Engineer: The target is a GIY-YIG domain-containing protein from unclassified Chloroflexota, possibly a single domain of it: MQFFVYILLNPDNRFYIGQTSDLQLRLQRHNEGKVISTKSRRPWKLVYSEQFDTRSEAISRERQLKRLKSKKALQALVAQ

The starting antibody Fv is: VH: EVQLVESGGGLVQPGGSLRLSCAASEFTFSDYQMSWVRQAPGKGLEWVSVINTVGSAFYADSVKGRFTISRDNSKNTLYLQMNSLRAEDTGVYYCARNYLTDFDYWGQGTLVTVSS VL: DIQMTQSPSSLSASVGDRVTITCQASQDVYKFLNWYQQKPGKAPKLLIFDASKLHTGVPSRFSASGSGTDFTFTISSLQPEDIATYYCHQNNYLSGTFGQGTRLEIK

The two are predicted to dock like this:
């Protein structure tokens, strides 16, 4: 089973960082308004993902990315 | 200006292997996700694979298990190892730089022909 | 799979004509739709991203609009150098999908 850390981008250039075992389903839920933290800033596109063998690795990486707190740092990671 | 130059295409029999290379210059290669996109003769474009800045790779279902994308950031080079080639893999293979999942710069392409 | 269908598949027009190409997605792709130009014998080139934004250096005669499932690409006054095949591409999800292409010729 594979786990993912992902980064979403909306039209106002805001990023969202999450983790999931199913990238397509998770993106769909964000855009359907089923995720409270991203509902108001829809729509979202998936611009970056990293793949892991374990959920604990994905959660650890998610926390690391969330600590960056810099739009510039996230843009550099996703090639901007 | 960004430059991407593919090489390694050629004629190969079904079941054979090829390794494509893409030499990148005029940008910081290690900062960008990179893709391979192919085009069968007389047909449209098809995304093949992407590798991100930390080496995670994703593949189209049609090539999964047969193709491996990789990168060497010290050489500014993107690779595609193609194994178990089939006739439907015939086409021009483009190296492309990702910009937020757009393909903003492309190489000239290298031709792969899979034929008996 | 999200299918992208372009119309027409090919067209001929005269220099100075207004040219319009449409793209329809099988599912909502919001504004995450791009347009590429591929001139004969050349690599594709990004013209427009996020449905309507011109990529750097793209002439202002090119424009596009749309959202959801229906998108339009326009050349306001066709030039001889615009002979190409044009592709739409959705990138709501990482891998994305291209349309089948529209081949544009000059009369």
């Amino acid at each position: 089973m594979q786990f993912f850390v992902y980064i979403l981008l909306n039209p106002d250039n805001r990023f969202y960082i999450g983790q999931t075992s199913d990238l397509q389903l998770r993106l769909q839920r964000h855009n359907e308004g089923k995720v409270i933290s991203t509902k108001s800033r829809r729509p979202w596109k998936l611009v970056y993902s990293e793949q892991f063998d374990t959920r604990s690795e994905a959660i650890s990486r998610e926390r690391q990315l969330k600590r960056l707190k810099s739009k510039k740092a996230l843009q550099a990671l996703v090639a901007q | 200006e960004v430059q991407l130059v593919e090489s390694g295409g050629g004629l190969v029999q079904p079941g054979g292997s090829l390794r494509l290379s893409c030499a990148a210059s005029e940008f910081t290669f290690s900062d960008y996700q990179m893709s391979w996109v192919r085009q069968a003769p007389g047909k449209g474009l098809e995304w093949v694979s992407v590798i991100n800045t930390v080496g995670s790779a994703f593949y189209a279902d049609s090539v999964k298990g047969r193709f491996t994308i990789s990168r060497d950031n010290s050489k500014n080079t993107l690779y595609l190892q193609m194994n178990s080639l089939r006739a439907e893999d015939t086409g021009v293979y483009y190296c492309a730089r990702n910009y937020l999942t757009d393909f903003d710069y492309w190489g000239q392409g290298t031709l792969v022909t899979v034929s008996s | 799979d999200i299918q992208m269908t372009q119309s027409p598949s090919s067209l001929s027009a005269s220099v100075g004509d207004r040219v319009t190409i449409t793209c329809q997605a099988s599912q909502d792709v919001y504004k995450f739709l791009n347009w590429y130009q591929q001139k004969p014998g050349k690599a594709p080139k990004l013209l427009i991203f996020d449905a309507s934004k011109l990529h750097t250096g793209v002439p202002s005669r090119f424009s596009a609009s749309g959202s959801g499932t229906d998108f339009t690409f326009t050349i306001s006054s066709l030039q001889p150098e615009d002979i190409a095949t044009y592709y739409c591409h959705q990138n709501n999800y990482l891998s994305g999908t291209f349309g089948q292409g529209t081949r544009l010729e000059i009369k």

Where do they meet?

Analyst: The site centres on the target's K45 to Q51 strand, flanked by helix residues L23, Q24, L27 and N31, loop residues P43 and W44, and the A76 to Q80 end. Numbering is sequential along each chain. Antibody residues are marked heavy or light, and the rest are the target's. All structures and outcomes here are computed predictions, not assay measurements.

Engineer: With the start as the parent sequence, what does heavy S56G + light Y93K do?

Analyst: Heavy S56 hydrogen-bonds to the Q51 backbone, and light Y93 lies against L23, Q24, L27 and L46. Predicted affinity is much lower, and no reliable pose emerges. Lysine probably suits that leucine-rich patch poorly, though the glycine may also contribute.

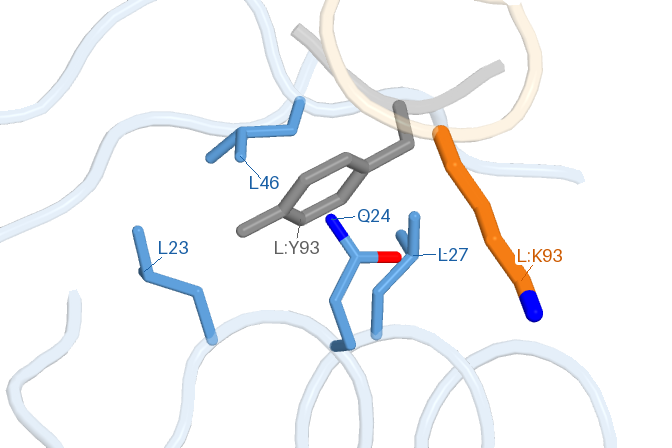
Light Y93K beside L23, Q24, L27 and L46, with the old side chain gray, the new one orange and target residues blue. These views use one predicted model apiece and draw its polar contacts as dashes; some don't hold up in repeat predictions, and the text doesn't count them.

Engineer: And heavy V54I + heavy F58V + light Y30W?

Analyst: Heavy V54 meets E50, heavy F58 covers F4, L23 and S49, and light Y30 touches N31 and P43. Predicted affinity is about the same, so the parent sequence stays. Isoleucine and tryptophan keep the old contacts, valine only grazes S49, and light L94 gains V47. Gains and losses may cancel.

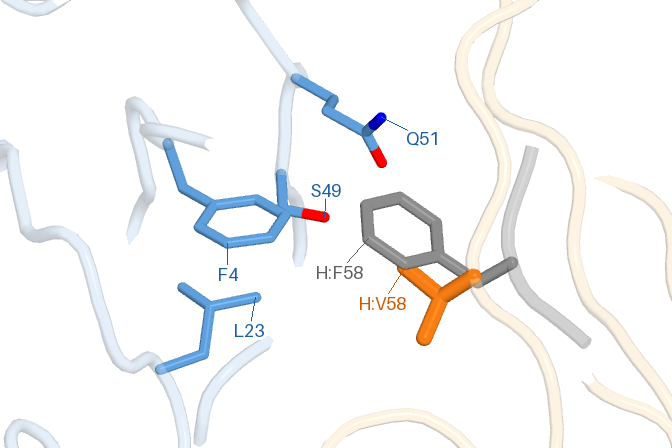
Heavy F58V with target F4, L23, S49 and Q51.

Engineer: What about heavy Y99N + light F32L + light L94R?

Analyst: Heavy Y99 rests on Q80, light F32 on P43, W44 and K45, and light L94 on L46. This variant has far lower predicted affinity and no dependable pose. Removing two rings and putting charge beside a leucine could each hurt.

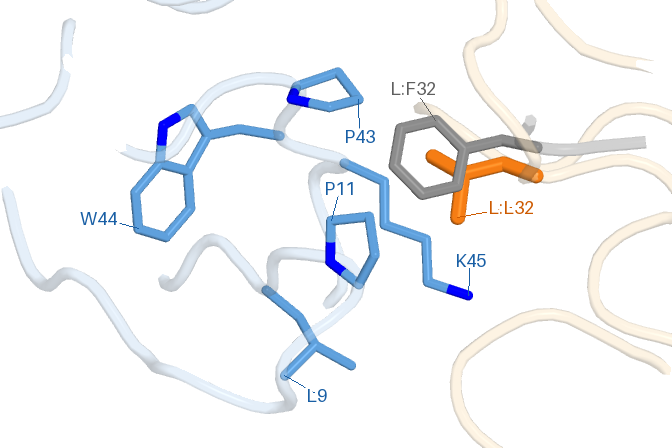
Light F32L, placed on the parent's pose, near target P43, W44 and K45.

Engineer: How does light F32H + light N92A fare?

Analyst: Light F32 covers P43 through K45, while light N92 makes a backbone-to-backbone hydrogen bond with L46. Predicted affinity is lower. Alanine keeps that bond. Histidine bonds to the W44 backbone but loses P43, and heavy S56 loses its Q51 bond. The new polar contact may not repay the lost packing.

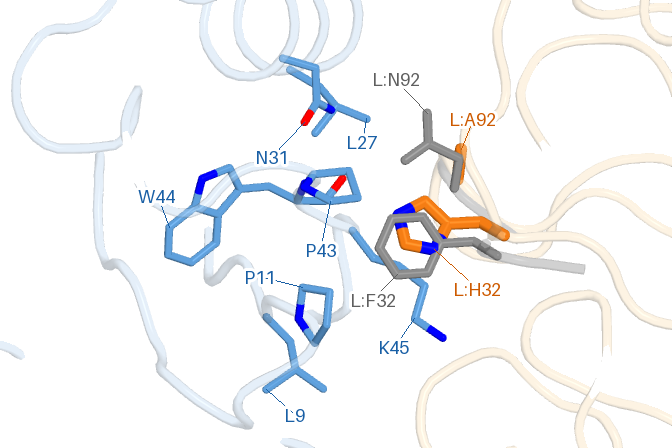
Light F32H + light N92A among target L27, P43, W44 and K45.

Engineer: What happens with heavy A57T + heavy N98S + light Y93E?

Analyst: Heavy A57 and heavy N98 only brush Q51 and A79, respectively, whereas light Y93 occupies the leucine patch. Predicted affinity comes out much lower, without a trustworthy pose. Charge in that patch is again a plausible cause.

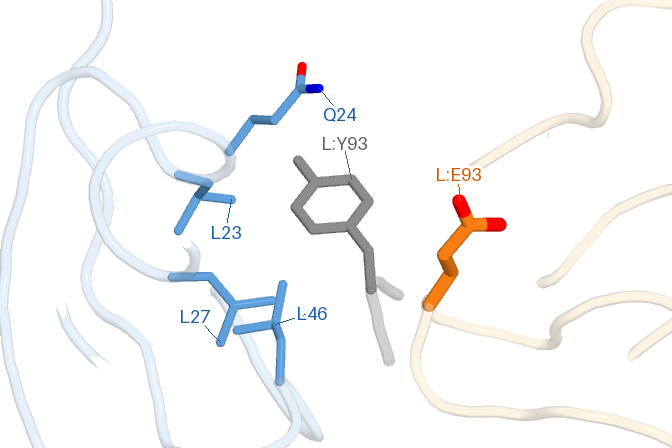
Light Y93E with target L23, Q24, L27 and L46.

Engineer: And heavy F58L + light N91S?

Analyst: Heavy F58 spans F4, L23 and S49, and light N91 skims K45. Predicted affinity is higher, making this the parent sequence. Leucine keeps only L23, serine still skims K45, and heavy L100 loses V78. These contacts don't explain the gain.

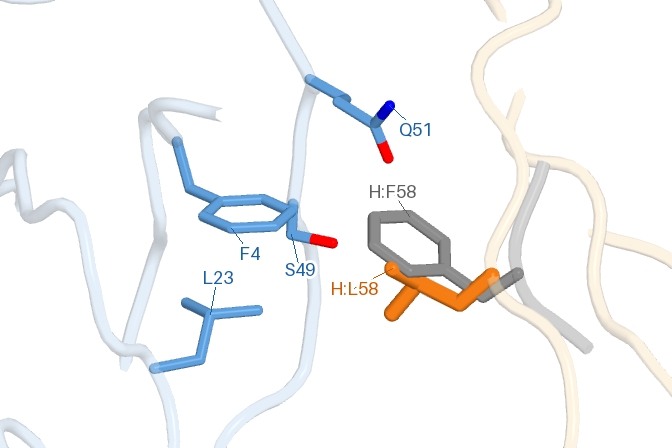
Heavy F58L beside target F4, L23, S49 and Q51.

Engineer: What does heavy L58A + heavy T101K give?

Analyst: Heavy L58 touches L23, and heavy T101 sits against V47. The result is far lower predicted affinity, with no settled pose. A long, positive side chain may fit badly near V47 and K45, and alanine offers less packing surface.

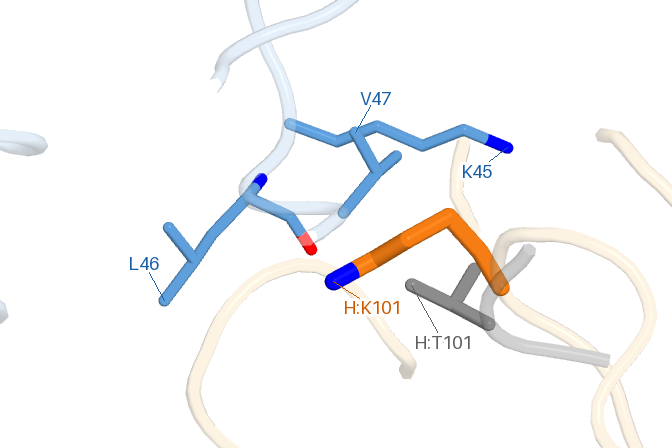
Heavy T101K, placed on the parent's pose, near target K45, L46 and V47.

Engineer: How about heavy D31Y + heavy T101K + light S91G?

Analyst: Heavy D31 grazes A76 and A79, heavy T101 meets V47, and light S91 brushes K45. Predicted affinity is again much lower, and the pose is uncertain. The recurring lysine is suspect, though neither variant isolates it.

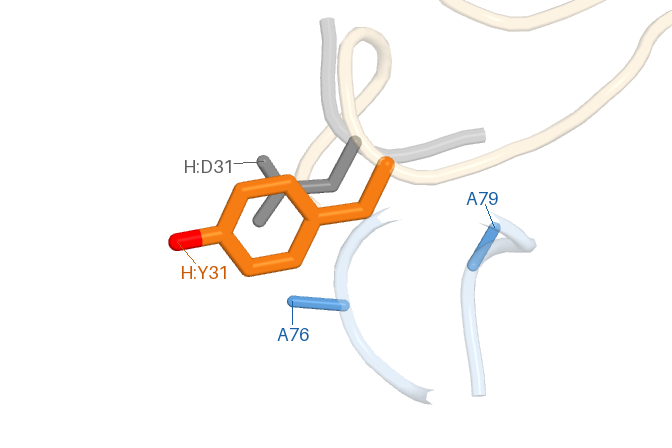
Heavy D31Y, overlaid on the parent's pose, with target A76 and A79.

Engineer: And heavy Y99F + light F32K + light Y93F?

Analyst: Heavy Y99 now scarcely reaches Q80, light F32 covers P43 through K45, and light Y93 lies in the leucine patch. Predicted affinity is far lower, with no reliable pose. Lysine beside K45 may be repelled, but the missing tyrosine hydroxyls could matter too.

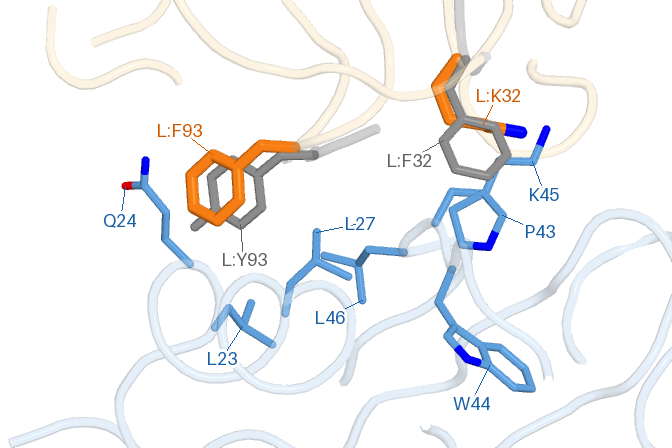
Light Y93F + light F32K, placed on the parent's pose, near target L23, L27 and P43 through L46.

Engineer: What comes of heavy T53S + light Y30N?

Analyst: Heavy T53 hydrogen-bonds to the L77 backbone, and light Y30 leans on N31 and P43. Much lower predicted affinity follows, without a dependable pose. Serine retains a hydroxyl, so losing the ring seems the likelier cause.

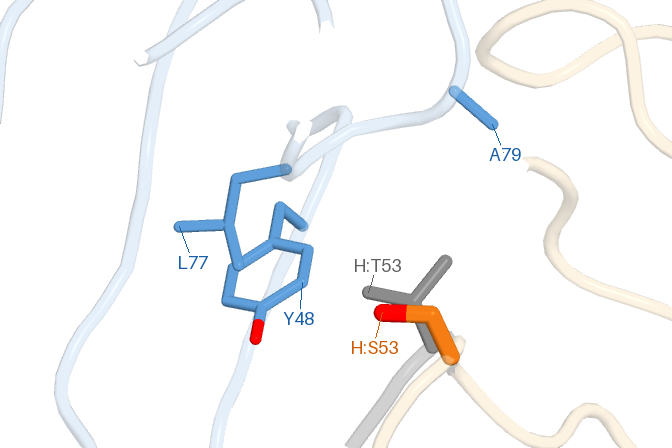
Heavy T53S, overlaid on the parent's pose, with target Y48, L77 and A79.

Engineer: What about light S91N + light N92L?

Analyst: Light S91 skims K45, and light N92 bonds to the backbones of W44 and L46. Predicted affinity is higher, and this becomes the parent sequence. Leucine keeps the L46 bond and adds contact with L27, while the restored asparagine still skims K45. Heavy L100 regains V78, and heavy T101 bonds to K45. Wider nonpolar cover of the leucine patch plausibly helps, though the changes aren't separated.

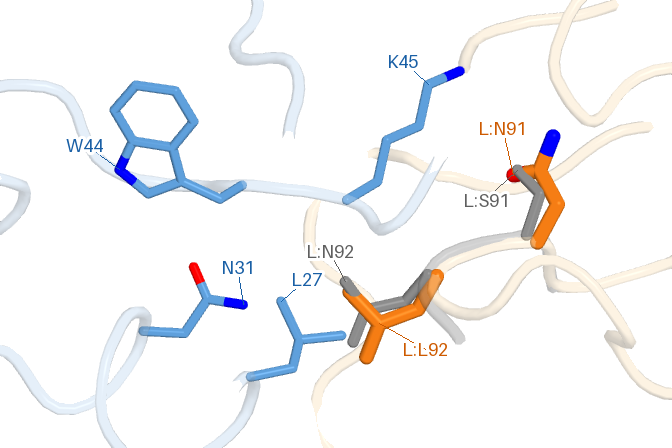
Light N92L + light S91N beside target L27, N31, W44 and K45.

Engineer: And heavy L58F + heavy F103L?

Analyst: Heavy L58 touches L23, while heavy F103 has no lasting target contact. Predicted affinity is essentially unchanged, so the parent sequence stands. The new ring meets F4, S49 and Q51, and heavy L103 stays clear. Gains such as heavy L100 reaching L9 may offset lost hydrogen bonds from heavy S56 and heavy T101.

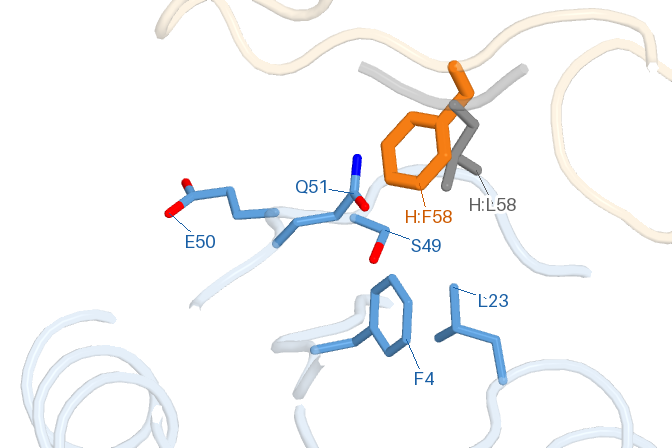
Heavy L58F with target F4, L23, S49 and Q51.

Engineer: How does heavy D31A + heavy L58N compare?

Analyst: Heavy D31 grazes A76 and A79, and heavy L58 meets L23. Predicted affinity holds about level, and neither change is kept. Alanine contacts Q80, while asparagine only brushes S49. Heavy position 58 appears tolerant, unless the alanine compensates.

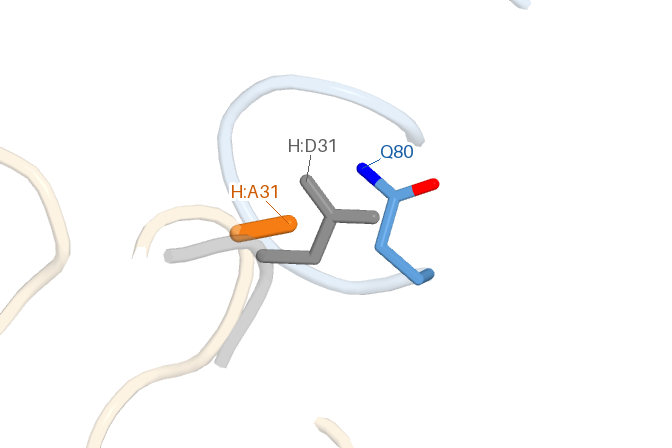
Heavy D31A beside target Q80.

Engineer: What of heavy D31I + light Y30V + light L92I?

Analyst: Heavy D31 skims A76 and A79, light Y30 covers N31 and P43, and light L92 touches L27 and bonds to L46. Predicted affinity is much lower, with no settled pose. Valine may be too short to replace the ring, and isoleucine's branching could disturb the backbone pairing.

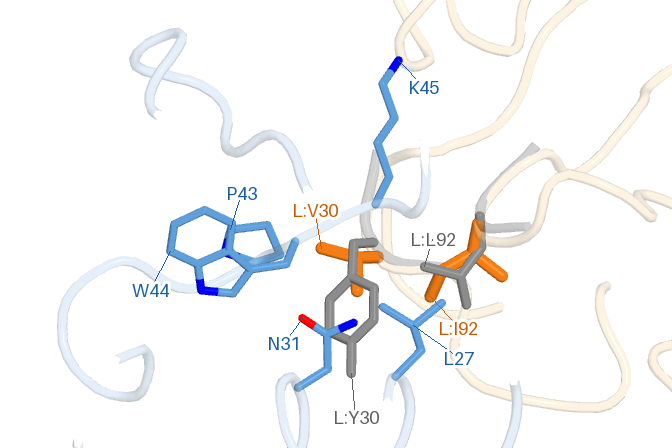
Light L92I + light Y30V near target L27, N31 and P43.

Engineer: And heavy L58F + heavy N98D + heavy D102N?

Analyst: Heavy L58 rests on L23, and the other two make no steady target contact. This variant has higher predicted affinity and becomes the parent sequence. Phenylalanine meets F4 and S49, heavy D98 stays clear, and heavy N102 grazes K45. Heavy Y99 gains A79, and heavy L100 trades V47 for L9 and a bond from its backbone to K45. Heavy S56 loses its Q51 bond. Since the earlier variant with heavy L58F shows no gain, the shifted charge may be helping by repositioning CDR-H3.

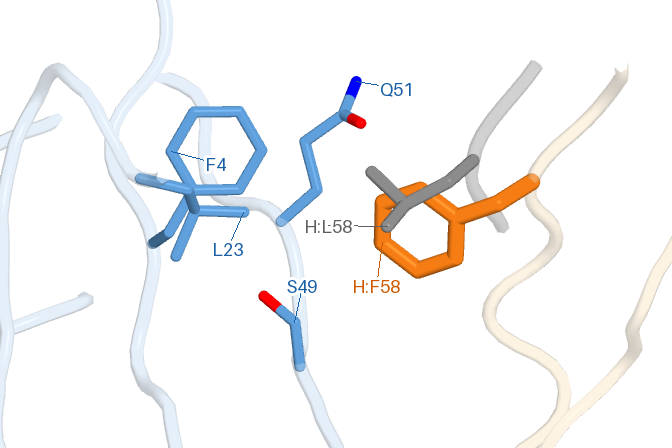
Heavy L58F among target F4, L23, S49 and Q51.

Engineer: What does heavy D31L + light F32H + light L92M do?

Analyst: Heavy D31 brushes A76, V78 and A79, light F32 covers P11 and P43 through K45, and light L92 engages L27 and L46. Predicted affinity is far lower. The new leucine pairs backbones with A79, and methionine keeps the old contacts. Histidine bonds to the W44 backbone but leaves both prolines. Light D50 gains a salt bridge to K45, while heavy T101 and light K53 lose hydrogen bonds. Both histidine variants lose proline packing, which suggests that it matters.

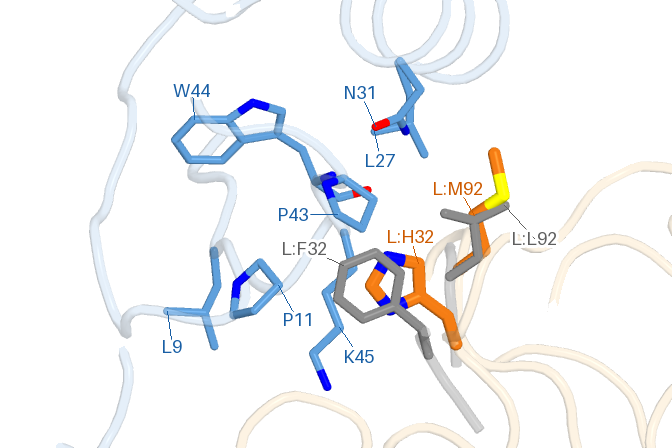
Light F32H + light L92M with target P11, L27, P43, W44 and K45.

Engineer: Which design is best overall?

Analyst: It carries heavy N98D + heavy D102N + light N92L, with heavy F58 and light N91 restored. Its predicted affinity is much higher than the start's, and its interface is modelled with confidence: VH: EVQLVESGGGLVQPGGSLRLSCAASEFTFSDYQMSWVRQAPGKGLEWVSVINTVGSAFYADSVKGRFTISRDNSKNTLYLQMNSLRAEDTGVYYCARDYLTNFDYWGQGTLVTVSS VL: DIQMTQSPSSLSASVGDRVTITCQASQDVYKFLNWYQQKPGKAPKLLIFDASKLHTGVPSRFSASGSGTDFTFTISSLQPEDIATYYCHQNLYLSGTFGQGTRLEIK

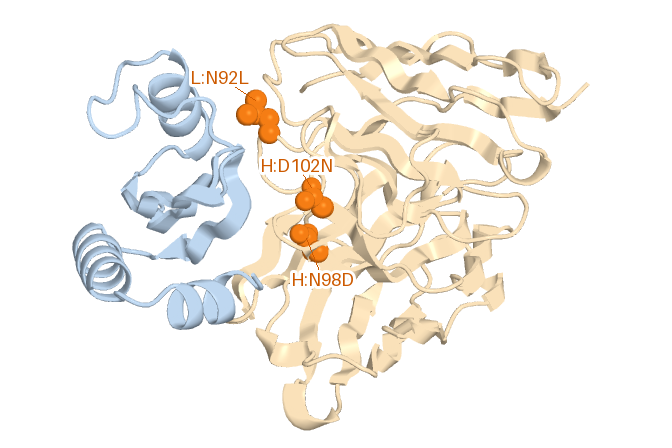
The whole final complex, with the target pale blue, the binder pale orange and side chains differing from the start as orange spheres.

Engineer: So what does this target want from a binder?

Analyst: The predictions favor hydrogen bonds to the target's backbone, surrounded by nonpolar packing. Heavy Q33 bonds to V47, heavy N52 to S49 and heavy T53 to L77, while the backbones of light L92 and light L94 pair with L46.

They also favor light L92 and light Y93 over the leucine patch, large rings at light 30 and light 32 around P43, nonpolar heavy L100 against L9 and V78, and compact heavy T101 beside K45 and V47. Heavy D98 and heavy N102 may help indirectly, and heavy 58 accepts several side chains.

They disfavor charge at light 93, lysine at heavy 101, small residues at light 30, and histidine, leucine or lysine at light 32. Every variant combines changes, so each single-position preference remains an inference.